Side-chain swaps in a minibinder for a Cro/C1-type helix-turn-helix domain

The chemical problem at this site was to cover a mostly nonpolar patch of helices while also accommodating an exposed loop and a rim of charged side chains. The target was a Cro/C1-type HTH DNA-binding domain-containing protein from Eubacteriales, possibly just one domain of it. All structures and binding effects described here were predicted by computer, and none was measured at the bench.

Target sequence: MKAYEVIKKYIDDNGIKYSHVADSIGMPRELLRRSLEGTRALKADEFIKICTVLSLDLDKFDQEQEKASA

Starting binder, 92 residues: SLRTLIALSETASTVYPSSKQEVLAVGAFMTRMGVRQVRNSPRSVRRVRRAGRRFRRAVKADPSLTLDEVKALLKKFLKELKKILEEFLAAQ

Backbone model:
């Protein structure tokens, strides 16, 4: 199992937009899409930036998803 | 979430660093996330920080390490981190 698969599953399961993640870290949306699909290498600096955005938003997104579902 | 961080600890060594500094940065990031997840357990915090320090010191102690060797040290650290996180999760 690869890091991009863990990240992709988290993003998909939590209804997070790939465009939100890409824009937040200043990464071209197409490059992020290819990295999360496994057709482009996920670079270490990109990994840190992606996970930082996701970790800062993890509890927040979970809370907002619960609110939106309610 | 803790389970997501455990999965990341299993897989973070699969990213592509361009330098030893980026490998160190991945290790530092995973240390910070681990501490955050176990922050209510002083013992677990100490274990995570000690593992992170051990990794950083091993890299610093031998400047002749190749990028692949530094990545191997990261993988050892991440295995230890995974164990600490799993033990913390089991105690919840």
């Amino acid at each position: 199992m690869k890091a991009y698969e863990v990240i992709k599953k988290y993003i998909d399961d939590n209804g997070i937009k790939y465009s939100h993640v890409a824009d937040s870290i200043g990464m071209p949306r197409e490059l992020l899409r290819r990295s999360l699909e496994g057709t482009r290498a996920l670079k270490a600096d990109e990994f840190i930036k992606i996970c930082t955005v996701l970790s800062l938003d993890l509890d927040k997104f979970d809370q907002e998803q619960e609110k939106a579902s309610a | 979430s803790l389970r997501t961080l455990i999965a990341l600890s299993e897989t973070a060594s699969t990213v592509y660093p361009s330098s030893k500094q980026e490998v160190l940065a991945v290790g530092a990031f995973m240390t910070r996330m681990g501490v955050r997840q176990v922050r209510n357990s002083p013992r677990s915090v100490r274990r995570v920080r000690r593992a992170g320090r051990r990794f950083r010191r091993a890299v610093k102690a031998d400047p002749s390490l190749t990028l692949d060797e530094v990545k191997a040290l990261l993988k050892k650290f991440l295995k230890e981190l995974k164990k600490i996180l799993e033990e913390f999760l089991a105690a919840q």

At the start, the binder's first helix lay across the target's N-terminal residues and reached target F47 and C51. The binder loop that followed ran alongside target residues A41 to A44, and the second helix covered target F47, I48, C51 and T52. Each design was built from the best one so far, the incumbent, and compared with it. All swaps were in the binder.

1. Y16E with M33L left predicted binding essentially unchanged, so the starting binder remained the incumbent. In the binder's loop, E16 touched target A41 and made backbone hydrogen bonds with target L42 and A44, just as Y16 had. Main-chain bonds need no aromatic ring, which probably explained the tolerance. In the second helix, L33 only grazed target S55, like the methionine before it.

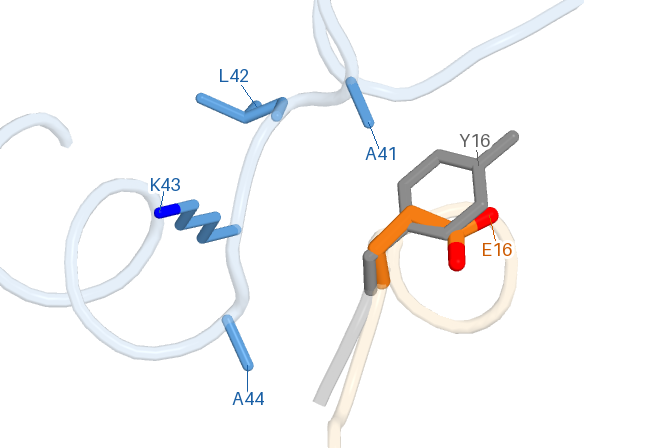
Binder swap Y16E near target A41, L42, K43 and A44, with the old side chain in gray, the new one in orange and target residues in blue. The close-ups each come from a single predicted structure, whose polar contacts are dashed; the text counts only contacts that most of the models share.

2. T4I, V15P and M33L together sharply reduced predicted binding. No reliable bound model emerged, so only the old contacts offered clues. Binder T4 had rested against target Y10, and V15 against target A44 and F47. Proline restricts the backbone and might have distorted the loop beside the hydrogen bonds of residue 16, although T4I could also have been responsible.

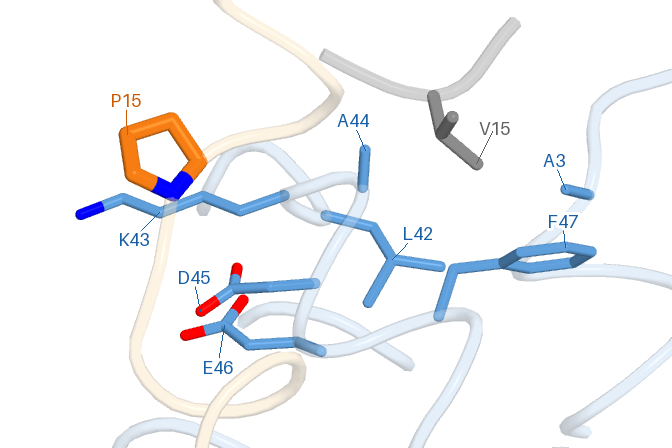
V15P, laid onto the incumbent's pose, with target A3 and L42 through F47.

3. Pairing L8A with Y16L reduced predicted binding severely. The binder's placement became uncertain. Its L8, in the first helix, had reached target V6, F47 and C51, bridging separate helices, and alanine was probably too short to fill that space. Any effect of leucine on the loop's pairing with target L42 and A44 could not be separated from this.

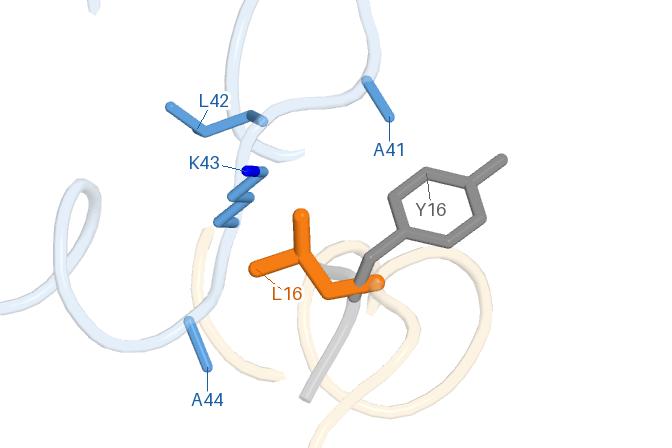
Y16L, superimposed on the incumbent's pose, beside target A41, L42, K43 and A44.

4. With L8V, V15A and A25L, predicted binding was again greatly reduced. The model gave no trustworthy arrangement. Binder L8 and V15 had both touched target F47, so shortening them may have left its ring poorly covered. Meanwhile, binder A25 in the second helix had only brushed target I48, and there may have been no room for a leucine.

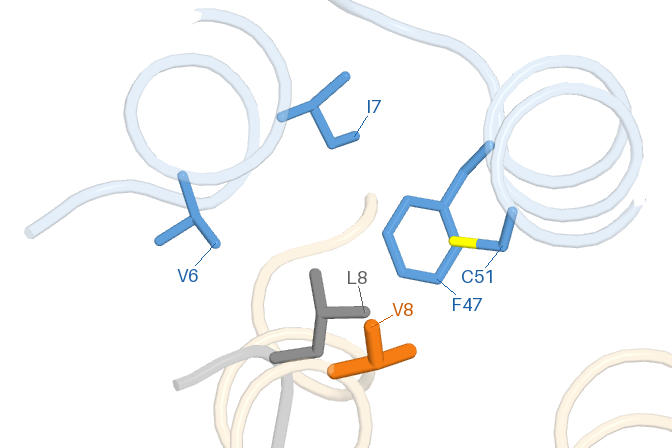
L8V with target V6, I7, F47 and C51.

5. A large reduction in predicted binding followed A7W, L8A and V26S. No dependable complex was obtained. Binder A7 had sat against target V6, where tryptophan would need far more space. L8A again removed the reach toward target F47 and C51, and V26S put a small hydroxyl group where valine had met target I48. Crowding, a cavity and a buried polar group were all plausible causes.

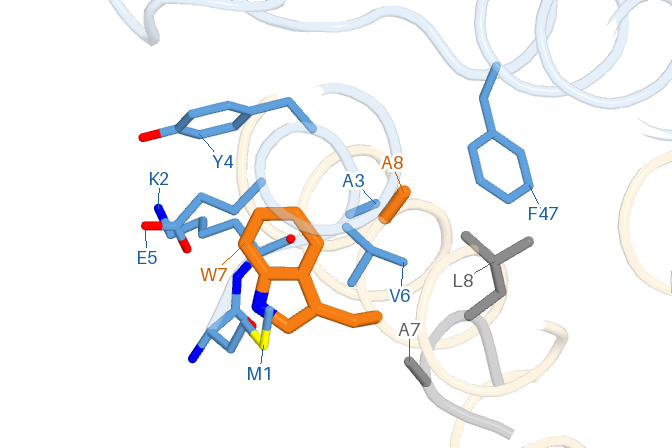
L8A and A7W, overlaid on the incumbent's pose, with target M1 through V6 and F47.

6. The combination of Y16L and A25V reduced predicted binding heavily. It too lacked a credible bound structure. Leucine could in principle have made the same backbone bonds to target L42 and A44, and binder A25 had hardly met target I48, so the old contacts explained little. Y16L and a larger residue 25 had each now appeared twice in designs with big losses, but never alone.

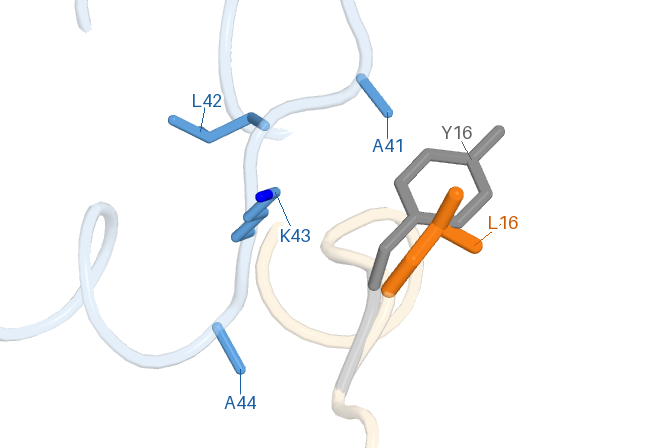
Y16L, placed on the incumbent's pose, next to target A41, L42, K43 and A44.

7. Predicted binding was strongly reduced by A12I plus F29E. The binder could not be placed with confidence. Its F29 had spread over target I48, C51 and T52, and glutamate would bring a charge to that largely nonpolar surface, with a likely cost for shedding water. Isoleucine may also have crowded target F47, which binder A12 had already reached with just a methyl group.

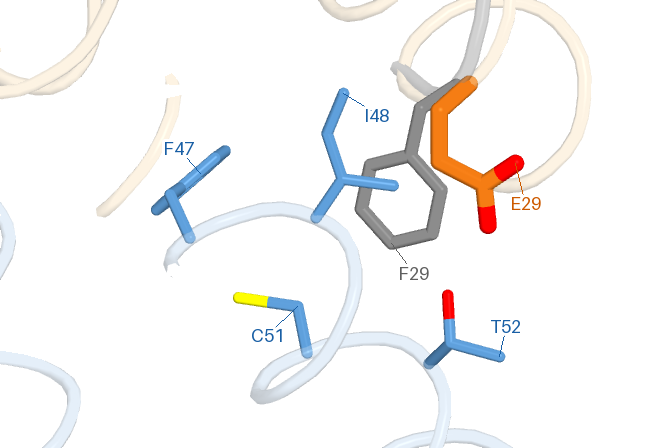
F29E, laid over the incumbent's pose, with target F47, I48, C51 and T52.

8. T11S and E80A left predicted binding about level, and neither was kept. In the first helix, binder T11 had touched target M1, K2, A3 and V6, whereas serine retained only K2 and A3. The contacts lost with the methyl group apparently mattered little. Binder residue 80, in the fourth helix, had no persistent contact with the target in either form.

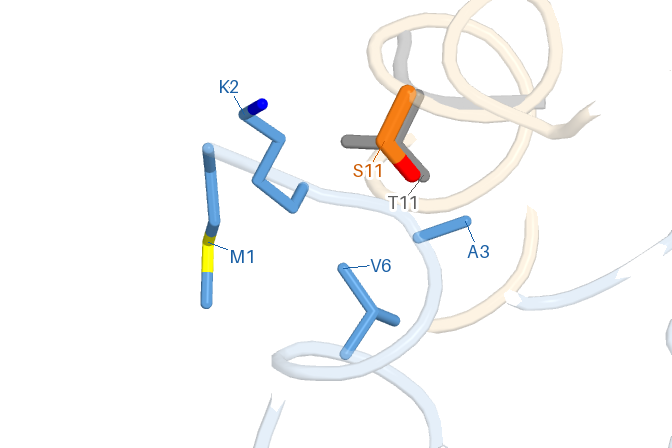
T11S with target M1, K2, A3 and V6.

9. Combining T11S, M33L and K60E improved predicted binding, and this design became the incumbent. Binder S11 again met target K2 and A3, L33 still skimmed target S55, and residue 60 in the third helix had no stable target contact before or after. These contacts did not explain the gain. The charge reversal was the only new swap and might have acted indirectly, but all three were carried forward without individual credit.

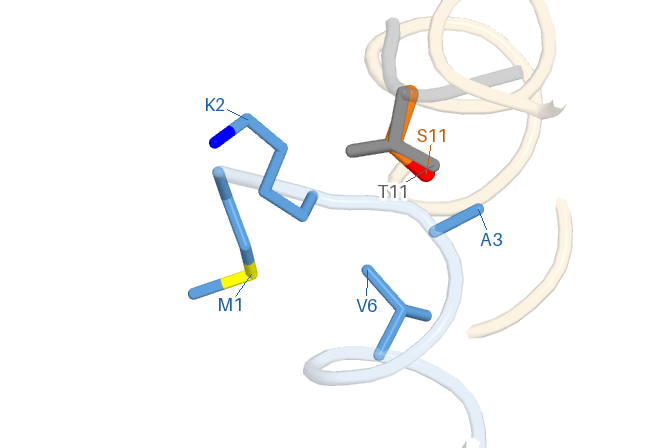
T11S beside target M1, K2, A3 and V6.

10. Against the new incumbent, T4Y, S11G and M30Q reduced predicted binding by a wide margin. No convincing pose remained. Tyrosine added bulk where binder T4 had met target Y10. Glycine removed the side chain facing target K2 and A3 and may have loosened the first helix. Glutamine put a polar amide where binder M30 had lain against target F47. Any of these could have contributed.

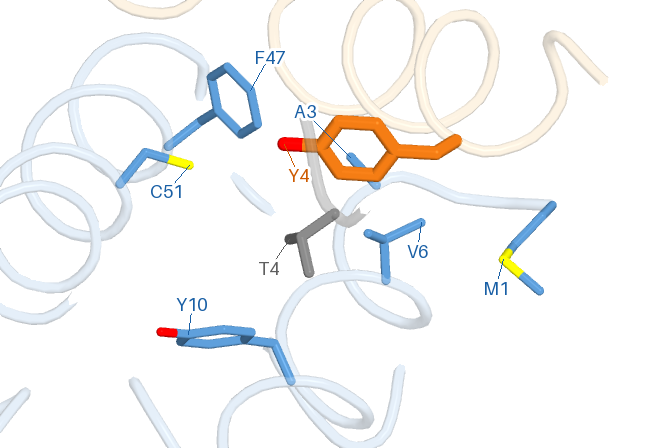
T4Y, superimposed on the incumbent's pose, with target M1, A3, V6, Y10, F47 and C51.

11. L8F with E22M also brought a steep reduction in predicted binding. The bound geometry was unresolved. Binder E22, in the second helix, had been close to target D45, so methionine should have relieved a repulsion, but no benefit showed. A rigid ring may not have fitted among target V6, F47 and C51. Designs with smaller and larger residues at binder position 8 had now all fared badly, suggesting a close fit for leucine.

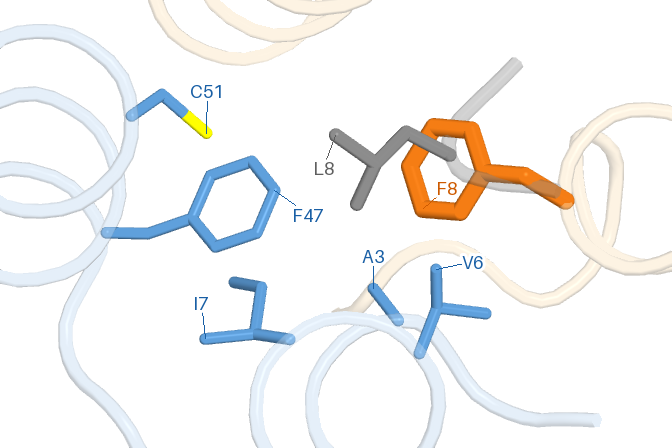
L8F with target A3, V6, I7, F47 and C51.

12. When Y16E was paired with V35A, predicted binding was reduced. Binder E16 preserved the contact with target A41 and the backbone bonds to target L42 and A44, while residue 35 made no lasting target contact either way. The contacts therefore gave no explanation. Since Y16E had been tolerated in design 1, a change in the binder's own packing around the second helix was one possibility.

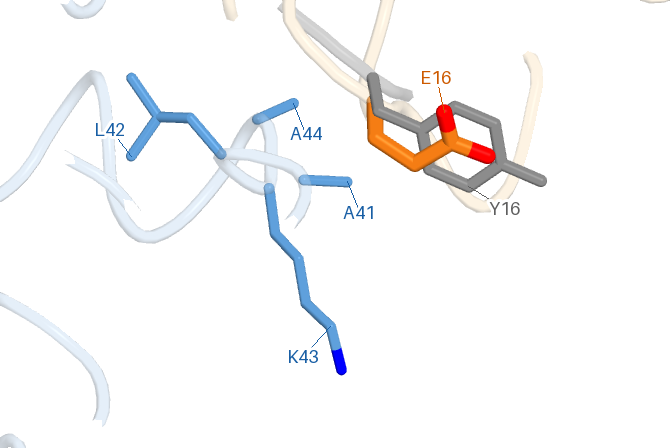
Y16E alongside target A41, L42, K43 and A44.

13. T4M and A7I gave reduced predicted binding. Binder M4 still lay against target Y10, and I7 against target V6, so the larger side chains found no new partners. They may have sat less comfortably than the small originals, but the contacts did not show which swap was costly.

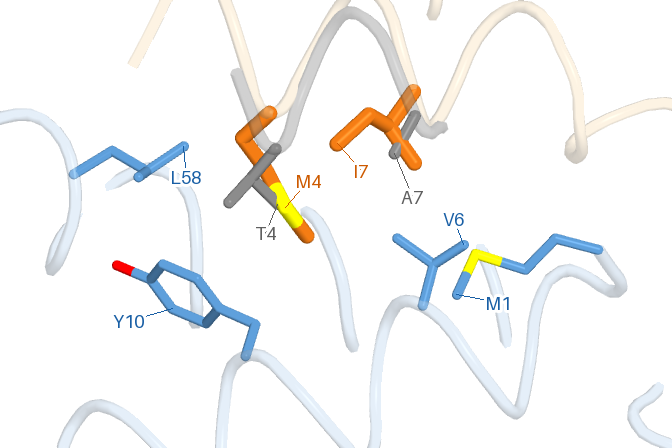
T4M and A7I with target M1, V6, Y10 and L58.

14. The trio A12V, E22I and F29L greatly reduced predicted binding. Binder V12 stayed on target F47, and I22 traded the repulsion from target D45 for contact with target A44. Binder L29 kept target I48 and C51 and touched F47, but no longer reached T52. Binder M30 also lost its contact with target F47. The second helix may have seated less well without the broad ring, though the bulkier residue 12 or 22 could equally have disturbed it.

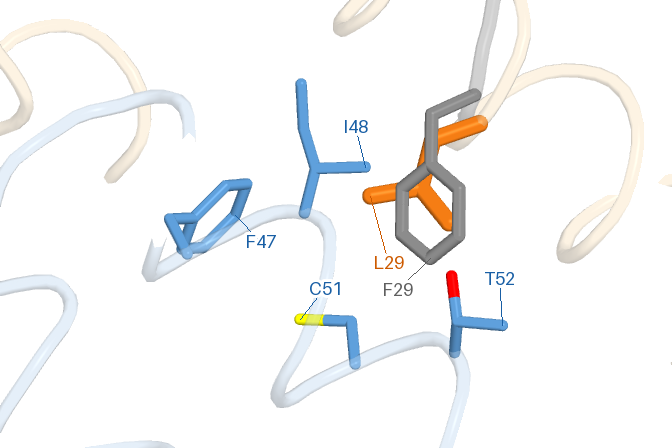
F29L with target F47, I48, C51 and T52.

15. With Y16E and P17F, predicted binding improved, and both swaps passed into a new incumbent. Binder E16 held the same loop contacts as tyrosine, while F17 settled against target A44, which proline had scarcely reached. Elsewhere, binder V15 gained contact with target L42, E22 with target A44, and V26 with target F47, suggesting a snugger fit overall. Y16E had brought no gain in designs 1 and 12, making P17F the likelier contributor, although it was never tried alone.

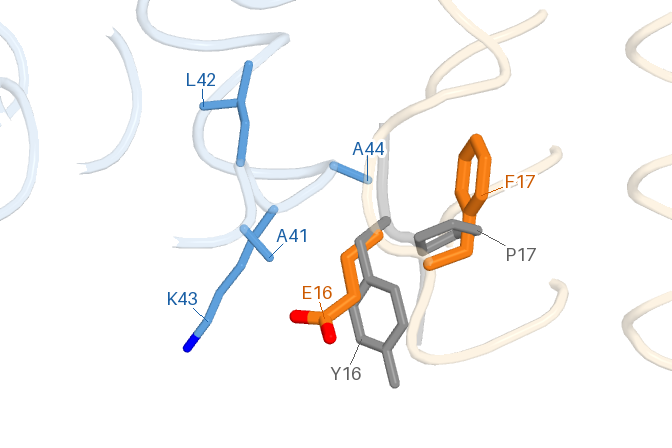
Y16E and P17F with target A41, L42, K43 and A44.

16. For T14I with E16R, predicted binding was drastically reduced. Binder T14, at the end of the first helix, had touched target K2 and hydrogen-bonded to the backbone of target A3. Isoleucine kept the K2 contact but had no hydroxyl for the bond. Binder R16 retained its contact with target A41 and backbone bonds to L42 and A44. The missing hydrogen bond was the clearest suspect, though arginine's positive charge might also have hurt.

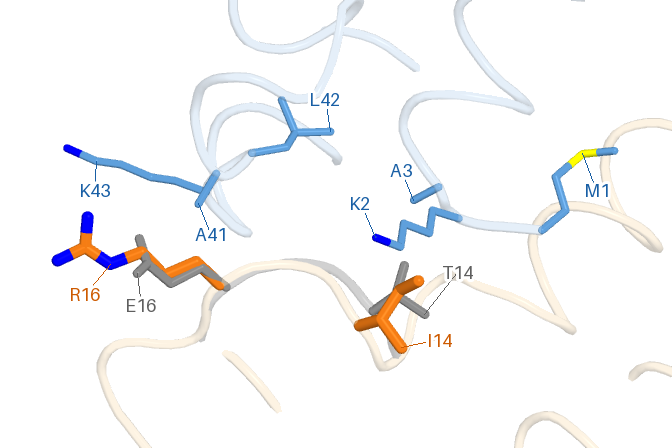
E16R and T14I with target M1, K2, A3, A41, L42 and K43.

17. S13L, E16K and L74F made no appreciable difference to predicted binding, so the incumbent stayed. Binder K16 kept the usual contacts with target A41, L42 and A44, while residues 13 and 74 had no consistent target partner before or after. Binder A12 and F29 lost contact with target F47, and V15 with target L42, at no evident net cost. Tolerance of lysine suggested that positive charge alone had not caused the loss in design 16.

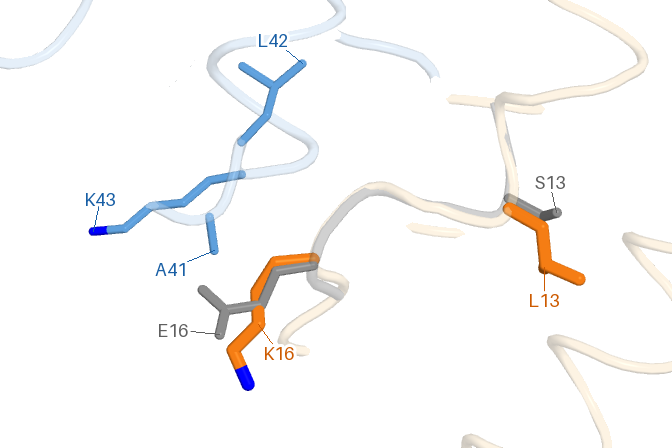
E16K and S13L with target A41, L42 and K43.

The best binder overall was design 15, carrying T11S, Y16E, P17F, M33L and K60E. Its predicted binding was greatly improved over the start, and its interface was modelled with confidence. Binder R36, which was never swapped, also made a hydrogen bond to target S55 and a salt bridge with target D59.

Final binder: SLRTLIALSESASTVEFSSKQEVLAVGAFMTRLGVRQVRNSPRSVRRVRRAGRRFRRAVEADPSLTLDEVKALLKKFLKELKKILEEFLAAQ

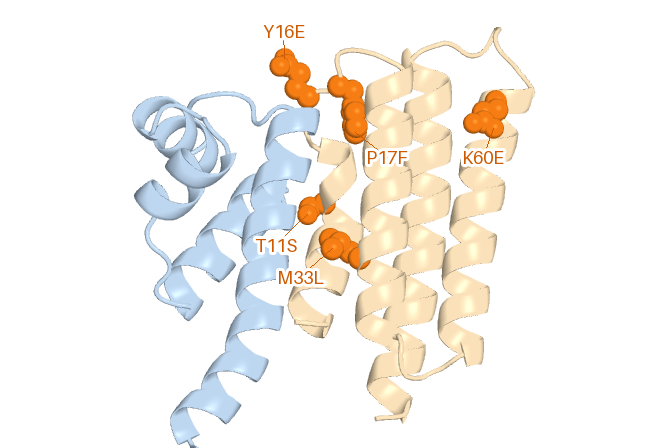
The whole final complex, with the target in pale blue, the binder in pale orange and side chains that differ from the start as orange spheres.

The predictions favored closely fitted nonpolar cover around target F47, although the combined swaps left each position's share uncertain. On the binder, that meant leucine at 8, phenylalanine at 29, valines at 15 and 26, methionine at 30 and a small alanine at 12. Along the first helix, they favored compact residues at 4 and 7, serine or threonine at 11, and threonine at 14 to hydrogen-bond with the backbone of target A3.

Beside the target's loop, the favored arrangement was backbone pairing from binder residue 16, where tyrosine, glutamate and lysine were each compatible with good predicted binding, and phenylalanine at 17 against target A44. The predictions argued against resizing binder L8, putting proline at 15 or leucine at 16, enlarging 4, 7, 12 or 25, removing the hydroxyl at 14, and placing polar or charged groups at 26, 29 or 30, where the target offered a largely nonpolar surface.